Changing a nanobody against a DUF3887 domain-containing protein

The target is a DUF3887 domain-containing protein from a Tissierellia bacterium: MRVILLLVLVIFTSCATQNPQNMCMEVVENYYDSLITQDLETQMDILEPFGLDKDSYRDVFLSHVLGGELHEIKIEHEDELLIMVKLDFTLNLDEEFTDNVSFHSGENRIQRYFSFFKGEDYRLKEILNKAIY

The starting nanobody, numbered sequentially like the target: QVQLQESGGGLVQAGGSLRLSCAASGTISNIYSMGWYRQAPGKERELVASITSGGTTKYADSVKGRFTISRDNAKNTVYLQMNSLKPEDTAVYYCAVFKPNYRIGGLLTAYWGQGTQVTVSS

A model of the two together, with the target as the first chain:
Amino acid sequence: MRVILLLVLVIFTSCATQNPQNMCMEVVENYYDSLITQDLETQMDILEPFGLDKDSYRDVFLSHVLGGELHEIKIEHEDELLIMVKLDFTLNLDEEFTDNVSFHSGENRIQRYFSFFKGEDYRLKEILNKAIY
Amino acid sequence: QVQLQESGGGLVQAGGSLRLSCAASGTISNIYSMGWYRQAPGKERELVASITSGGTTKYADSVKGRFTISRDNAKNTVYLQMNSLKPEDTAVYYCAVFKPNYRIGGLLTAYWGQGTQVTVSS
Repeated sequence: MRVILLLVLVIFTSCATQNPQNMCMEVVENYYDSLITQDLETQMDILEPFGLDKDSYRDVFLSHVLGGELHEIKIEHEDELLIMVKLDFTLNLDEEFTDNVSFHSGENRIQRYFSFFKGEDYRLKEILNKAIY
Repeated sequence: QVQLQESGGGLVQAGGSLRLSCAASGTISNIYSMGWYRQAPGKERELVASITSGGTTKYADSVKGRFTISRDNAKNTVYLQMNSLKPEDTAVYYCAVFKPNYRIGGLLTAYWGQGTQVTVSS
């Protein structure tokens, strides 16, 4: 992973107190890192609220990931209900991946908006294609 | 929101054949793939065969050459023809349908059938 991401992870894990924005940013950074390295366990931990089946998620999606490029992670929005983190990245999928409305084989430029619910201990609530708040 | 109706399981002697079917209904737009998983007692669920909406198939090594998956897109139905059955094929067979989940950025999520028992006697 890039030096910038590693530095951010070290800072967050060594801090005695974390503010919520930094925690949410770290989750999104870990989502990206685990995606491009095919780290199934970390992917399942982050995506746990959505109840994905581990073996089928690996088979239909994660195993097809060749790598990617990170373009931007930032706080897109915060209000009394949620924190929203934008992830902008390139994802490369192998030739055996079947195209769908969300992803295709080859190079994908992807923007996603991660919403974390303040009232539920900053639980990841949704990952959307558009900033909706 | 996807209902799956499985049929075709049962008891068969080694060397015999069975044909499983699974029909999907409900919210069935944008199905990515359909397939069959199986789980024997004390083992993890494993992929048996899958077929994407574009017709690409995938098989577990243990069933290649013996099992054939096919799909009727108009009926949203997937079939598993199981030939040359062995006692090791004994398991509960589950139909699975995979669809994009737009609440999580289009990642594929599975809908599962109730399972149908296949028992192959020696």

All structures and outcomes here are computed predictions, not measurements.

The first candidate is T56S+F98L+L107S. In CDR2, T56 grazes the target's T98. In CDR3, F98 rests on the target's S56 and V60, and L107 nestles among its L47, Y57, F61 and F103. The variant is predicted to perform far worse than the starting design, and no reliable binding pose emerges. Putting a small polar serine in a greasy pocket is a plausible cause, though the three changes cannot be separated.

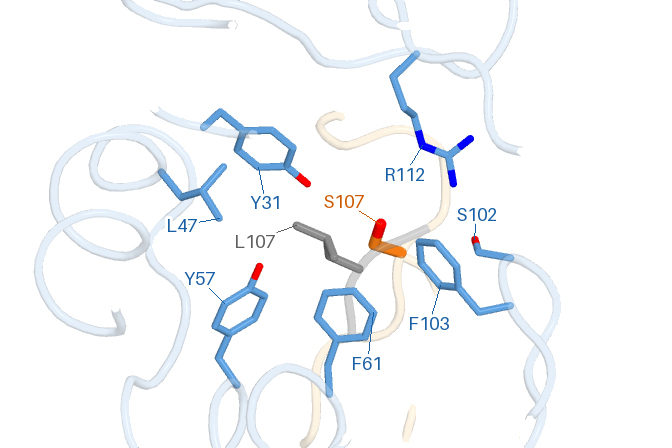
L107S near the target's L47, Y57, F61 and F103, with the old side chain gray, the new one orange and target residues blue. Only one of the repeated predictions is pictured each time, with dashes for its possible hydrogen bonds; the text goes by what most predictions agree on, which may be fewer bonds.

Next is R103Y+A110N, both in CDR3. R103 hydrogen-bonds to the backbone of the target's K125, despite their like charges, and pairs backbone to backbone with its I127. A110 just reaches the target's S56. This pair probably binds far more loosely than the start. The model cannot place it with confidence, so no contacts explain the drop.

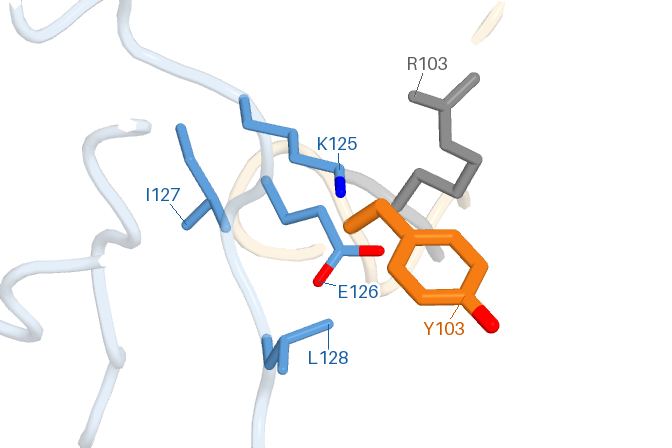
R103Y beside the target's K125, E126, I127 and L128.

In Y102I+G106M, the CDR3 tyrosine leans on the target's V101, and the glycine skims its S102 and F103. With these changes, predicted binding is badly compromised, again without a dependable pose. Methionine may be too bulky for the glycine's spot, but the lost ring could also matter.

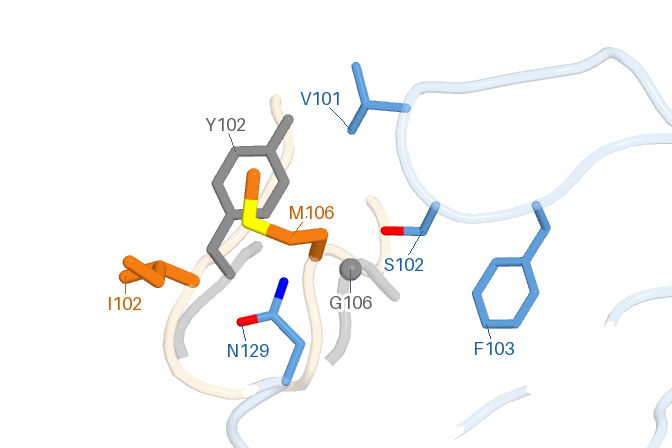
Y102I and G106M near the target's V101, S102, F103 and N129.

Y32D changes a CDR1 tyrosine that lies against the target's F97, T98 and N100 and hydrogen-bonds to the backbone of that T98. There is reason to expect much stronger binding, and this becomes the running best. Aspartate keeps only the contact with the target's N100. In CDR3, P100 now meets the target's V101 and G106 forms a backbone hydrogen bond with its S102, while the binder's Y102, L108 and T109 lose packing. The contacts do not readily explain so large a gain, though a smaller residue may let CDR3 settle differently.

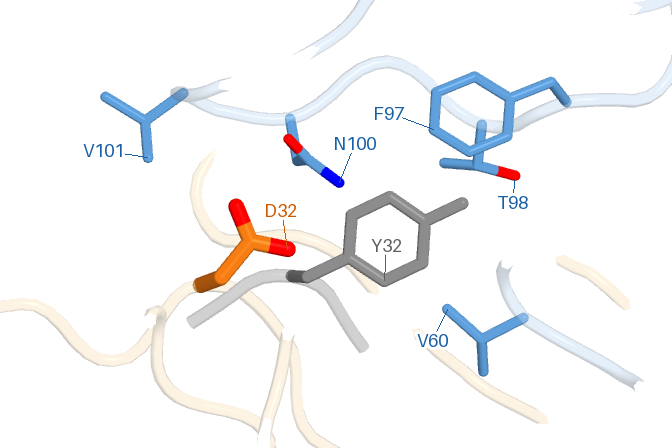
Y32D near the target's F97, T98, N100 and V101.

R103Y now comes alone. In the running best, the arginine touches the target's F50 as well as bonding to its K125 and I127. The variant is predicted to perform worse. Tyrosine keeps the backbone pairing with I127 but loses the other two contacts, which suggests that arginine's reach and hydrogen bonding are worth having even near a lysine.

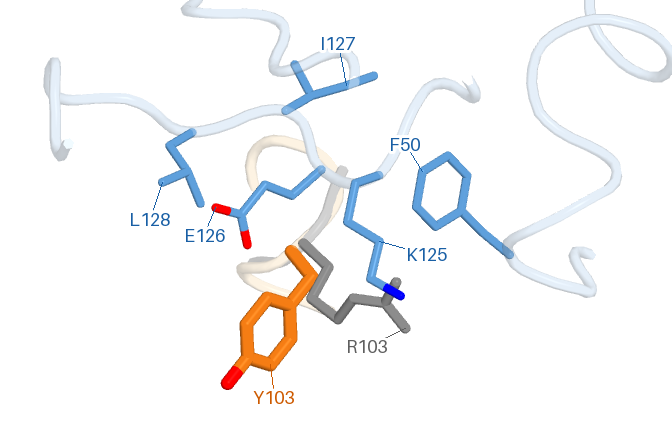
R103Y with the target's F50, K125 and I127.

L107F changes the leucine held by the target's L47, Y57, F61 and F103. Binding is probably far looser than for the running best. The ring still meets the target's Y57 and F61 and picks up its L52, but loses its L47 and F103. Both side chains are hydrophobic, so the pocket seems to select for shape too.

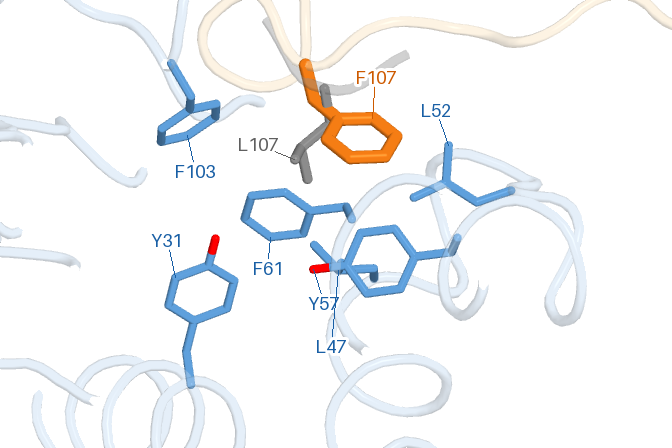
L107F among the target's L47, L52, Y57, F61 and F103.

Next comes Y102H+G105R. Y102 now only brushes the target's V101, S102 and I127 to N129, while G105 uses its backbone to bond with the target's R112 and I127. If these changes were made, binding would probably suffer greatly. Histidine makes little contact, and the arginine keeps the backbone bonds while lying against the target's R112, L128 and N129. The pose shifts, and the binder's L107 loses the target's F103. Crowding, or repulsion between the arginines, may be responsible.

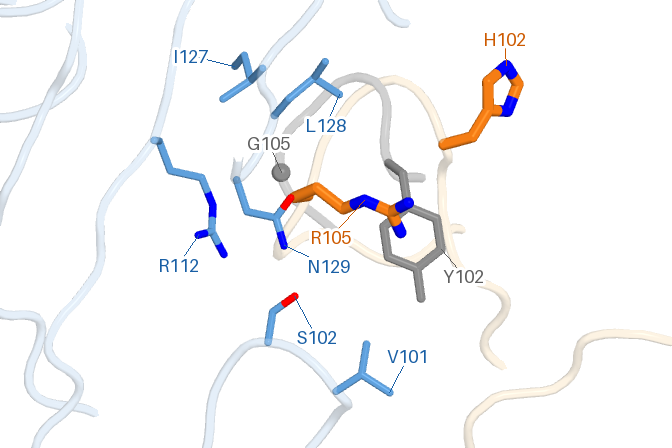
G105R and Y102H near the target's V101, R112, I127, L128 and N129.

K58R+G105S changes that same glycine along with a CDR2 lysine in light contact with the target's E96 and T98. Binding is expected to be much weaker, and the model finds no convincing pose. Both candidates that give position 105 a side chain fare poorly, hinting at limited room, although each carries a second change.

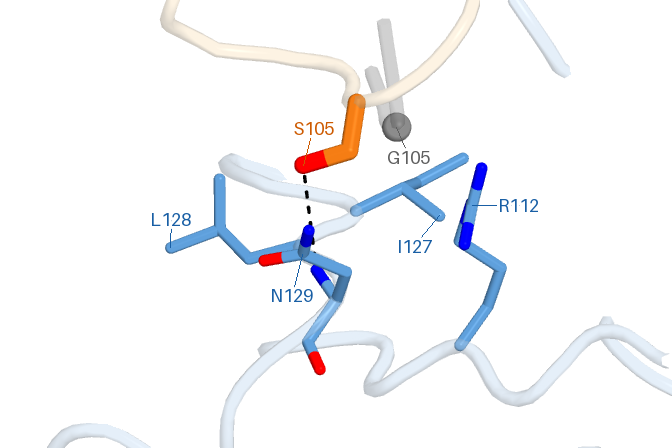
G105S beside the target's R112, I127, L128 and N129.

In D32N+N101S, the aspartate sits against the target's N100, and the CDR3 asparagine grazes its F50. The prediction puts this variant below the running best. N32 only skims the target's D99 and N100, S101 has no lasting contact, and the binder's G106 loses its bond to the target's S102. That loss may matter, but either change could cause it.

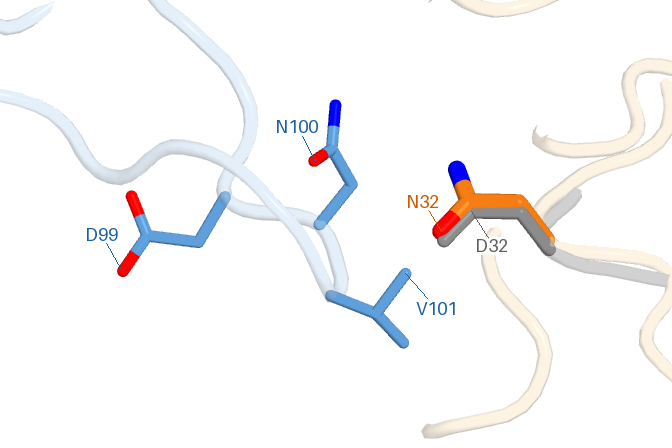
D32N near the target's D99, N100 and V101.

T109M replaces a CDR3 threonine that lightly touches the target's G51 and L52. The likely result is far looser binding. Methionine does settle onto the target's L52, and new hydrogen bonds appear elsewhere, while the binder's F98 loses the target's S56. The contacts leave the size of the drop unexplained.

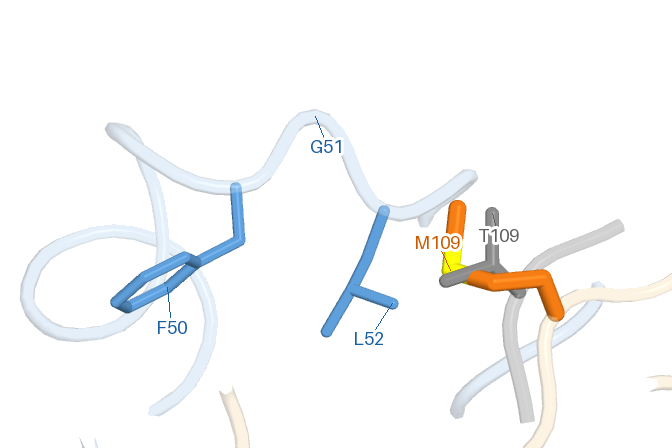
T109M beside the target's F50, G51 and L52.

G106A+L108M changes the glycine bonded to the target's S102 and a CDR3 leucine that just reaches its L52, V60 and N100. Binding would probably improve, and this is the new running best. Alanine keeps the backbone bond, and methionine rests on the target's N100. The pose shifts, letting the binder's D32 and S33 hydrogen-bond to the target's backbone at V101 and D99, though some packing is lost elsewhere. A closer fit to this target loop may explain the gain, which neither change can claim alone.

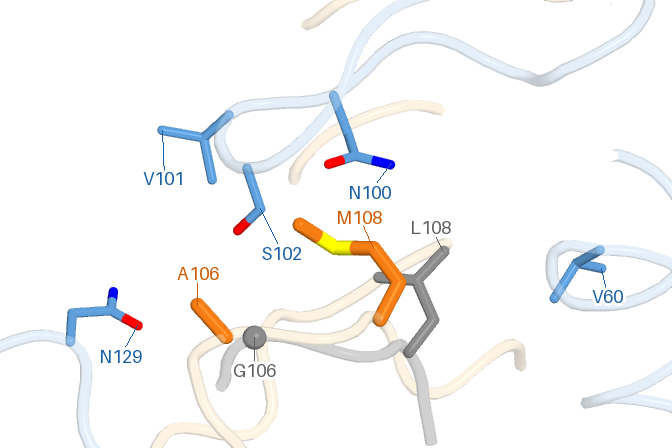
L108M and G106A near the target's V60, N100, V101 and S102.

Next is S53R+F98W+A106G. In CDR2, S53 has no consistent contact, while F98 lies against the target's V60 and T98, and A106 bonds to its S102. There is reason to expect stronger binding, so these changes are carried forward. Tryptophan keeps the target's V60 and hydrogen-bonds to its S56, something phenylalanine's ring cannot do. The restored glycine keeps its bond, and R53 finds no steady partner. The pose shifts again, bringing the framework's Y37 and R45 to the target's D59, D53 and D55. These polar contacts plausibly help, but the credit belongs to the whole set.

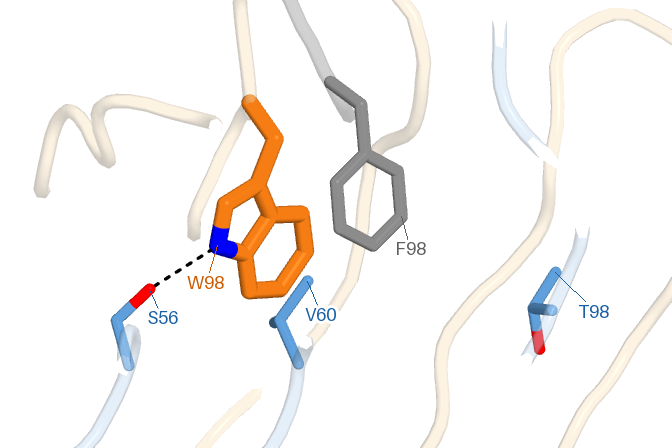
F98W with the target's S56, V60 and T98.

In D32Y+P100A, the aspartate now only brushes the target's N100 and V101, and the proline rests on that V101. The variant is predicted to perform worse than the running best. Tyrosine lies against the target's D99 and N100 and bonds to the D99 backbone, while alanine hardly reaches the valine. Losing proline's packing and rigidity may hurt, and tyrosine was already the poorer choice at position 32 despite making more contacts.

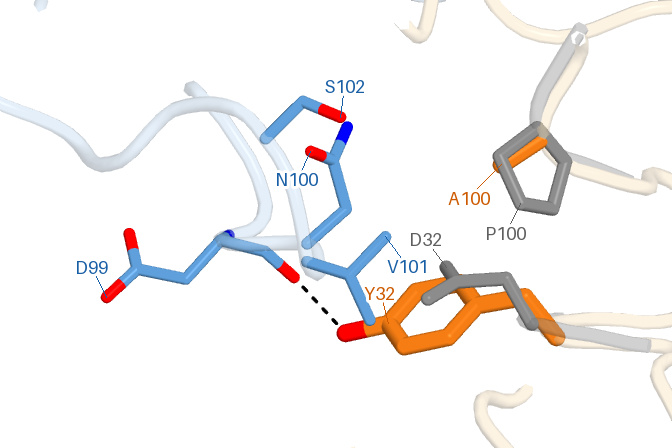
D32Y and P100A near the target's D99, N100 and V101.

K58S+W98T+M108T changes a lysine now bonded to the backbone of the target's E96, the tryptophan on its S56 and V60, and the methionine on its N100. Binding is probably far looser. T108 keeps its contact, but S58 and T98 lose their hydrogen bonds and only graze the target. The framework also loses its bonds to the target's D55 and D59. The shorter side chains may be unable to hold the pose.

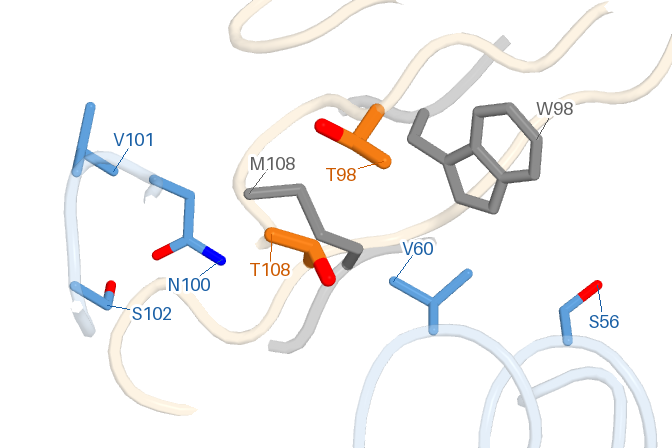
M108T and W98T near the target's S56, V60 and N100.

D32G+P100Q+L107T changes the aspartate near the target's N100, the proline on its V101 and the leucine in its hydrophobic pocket. Predicted binding is severely compromised, with no trustworthy pose. A short, polar threonine in that pocket is one suspect among three.

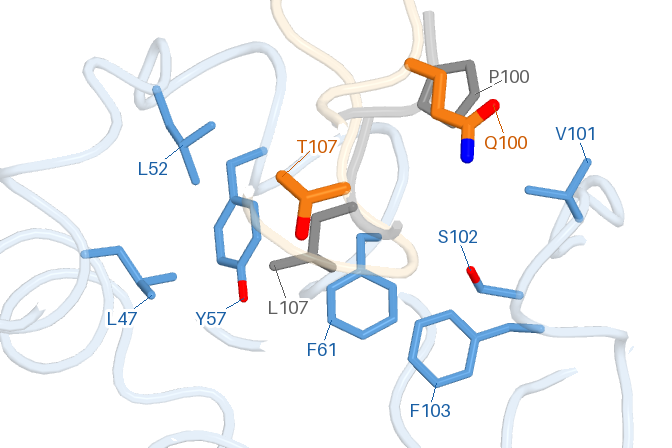
L107T and P100Q near the target's L47, Y57, F61, V101 and F103.

In Y102R+L107A, the tyrosine skims the target's V101, I127 and L128, and the leucine again sits among its L47, Y57, F61 and F103. Much weaker binding is expected. Arginine only brushes the target's L128, alanine makes no steady contact, and the binder's P100 loses the target's V101. The emptied pocket is the likeliest cause, in keeping with the other replacements at 107.

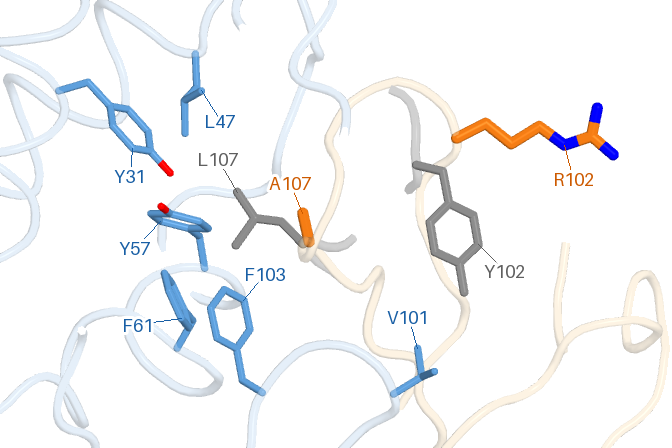
L107A and Y102R near the target's L47, Y57, F61, V101 and F103.

The best design overall carries Y32D+S53R+F98W+L108M. It has a confidently modelled interface and is predicted to bind far better than the start: QVQLQESGGGLVQAGGSLRLSCAASGTISNIDSMGWYRQAPGKERELVASITRGGTTKYADSVKGRFTISRDNAKNTVYLQMNSLKPEDTAVYYCAVWKPNYRIGGLMTAYWGQGTQVTVSS

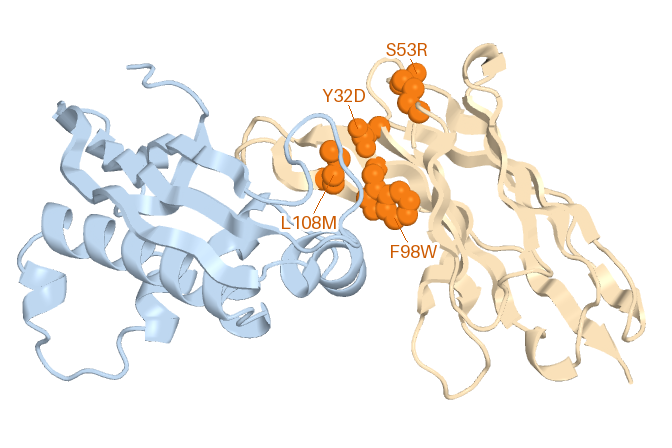
The final complex, with the target pale blue, the binder pale orange and side chains that differ from the start as orange spheres.

The predictions favor an interface built on CDR3. They want leucine at binder position 107, in the pocket formed by the target's L47, Y57, F61 and F103, with the binder's I104 on the target's F50 and L52 nearby. Arginine at 103 and, more tentatively, glycine at 105 suit the target strand from K125 to I127. At 106, glycine and alanine both keep the bond to the target's S102.

Around that core, the predictions favor aspartate over tyrosine at binder position 32. With evidence only from combined changes, they also favor proline at 100 and methionine at 108 against the target's V101 and N100, tryptophan at 98 against its S56 and V60, and keeping the binder's K58 and Y102. The framework's Y37 and R45 complement the target's acidic D53, D55 and D59, while the binder's R53 has no evident role.

The predictions argue against phenylalanine or small residues at 107, tyrosine at 103, methionine at 109 and probably any side chain at 105. They also warn against choosing a change simply because it adds contacts.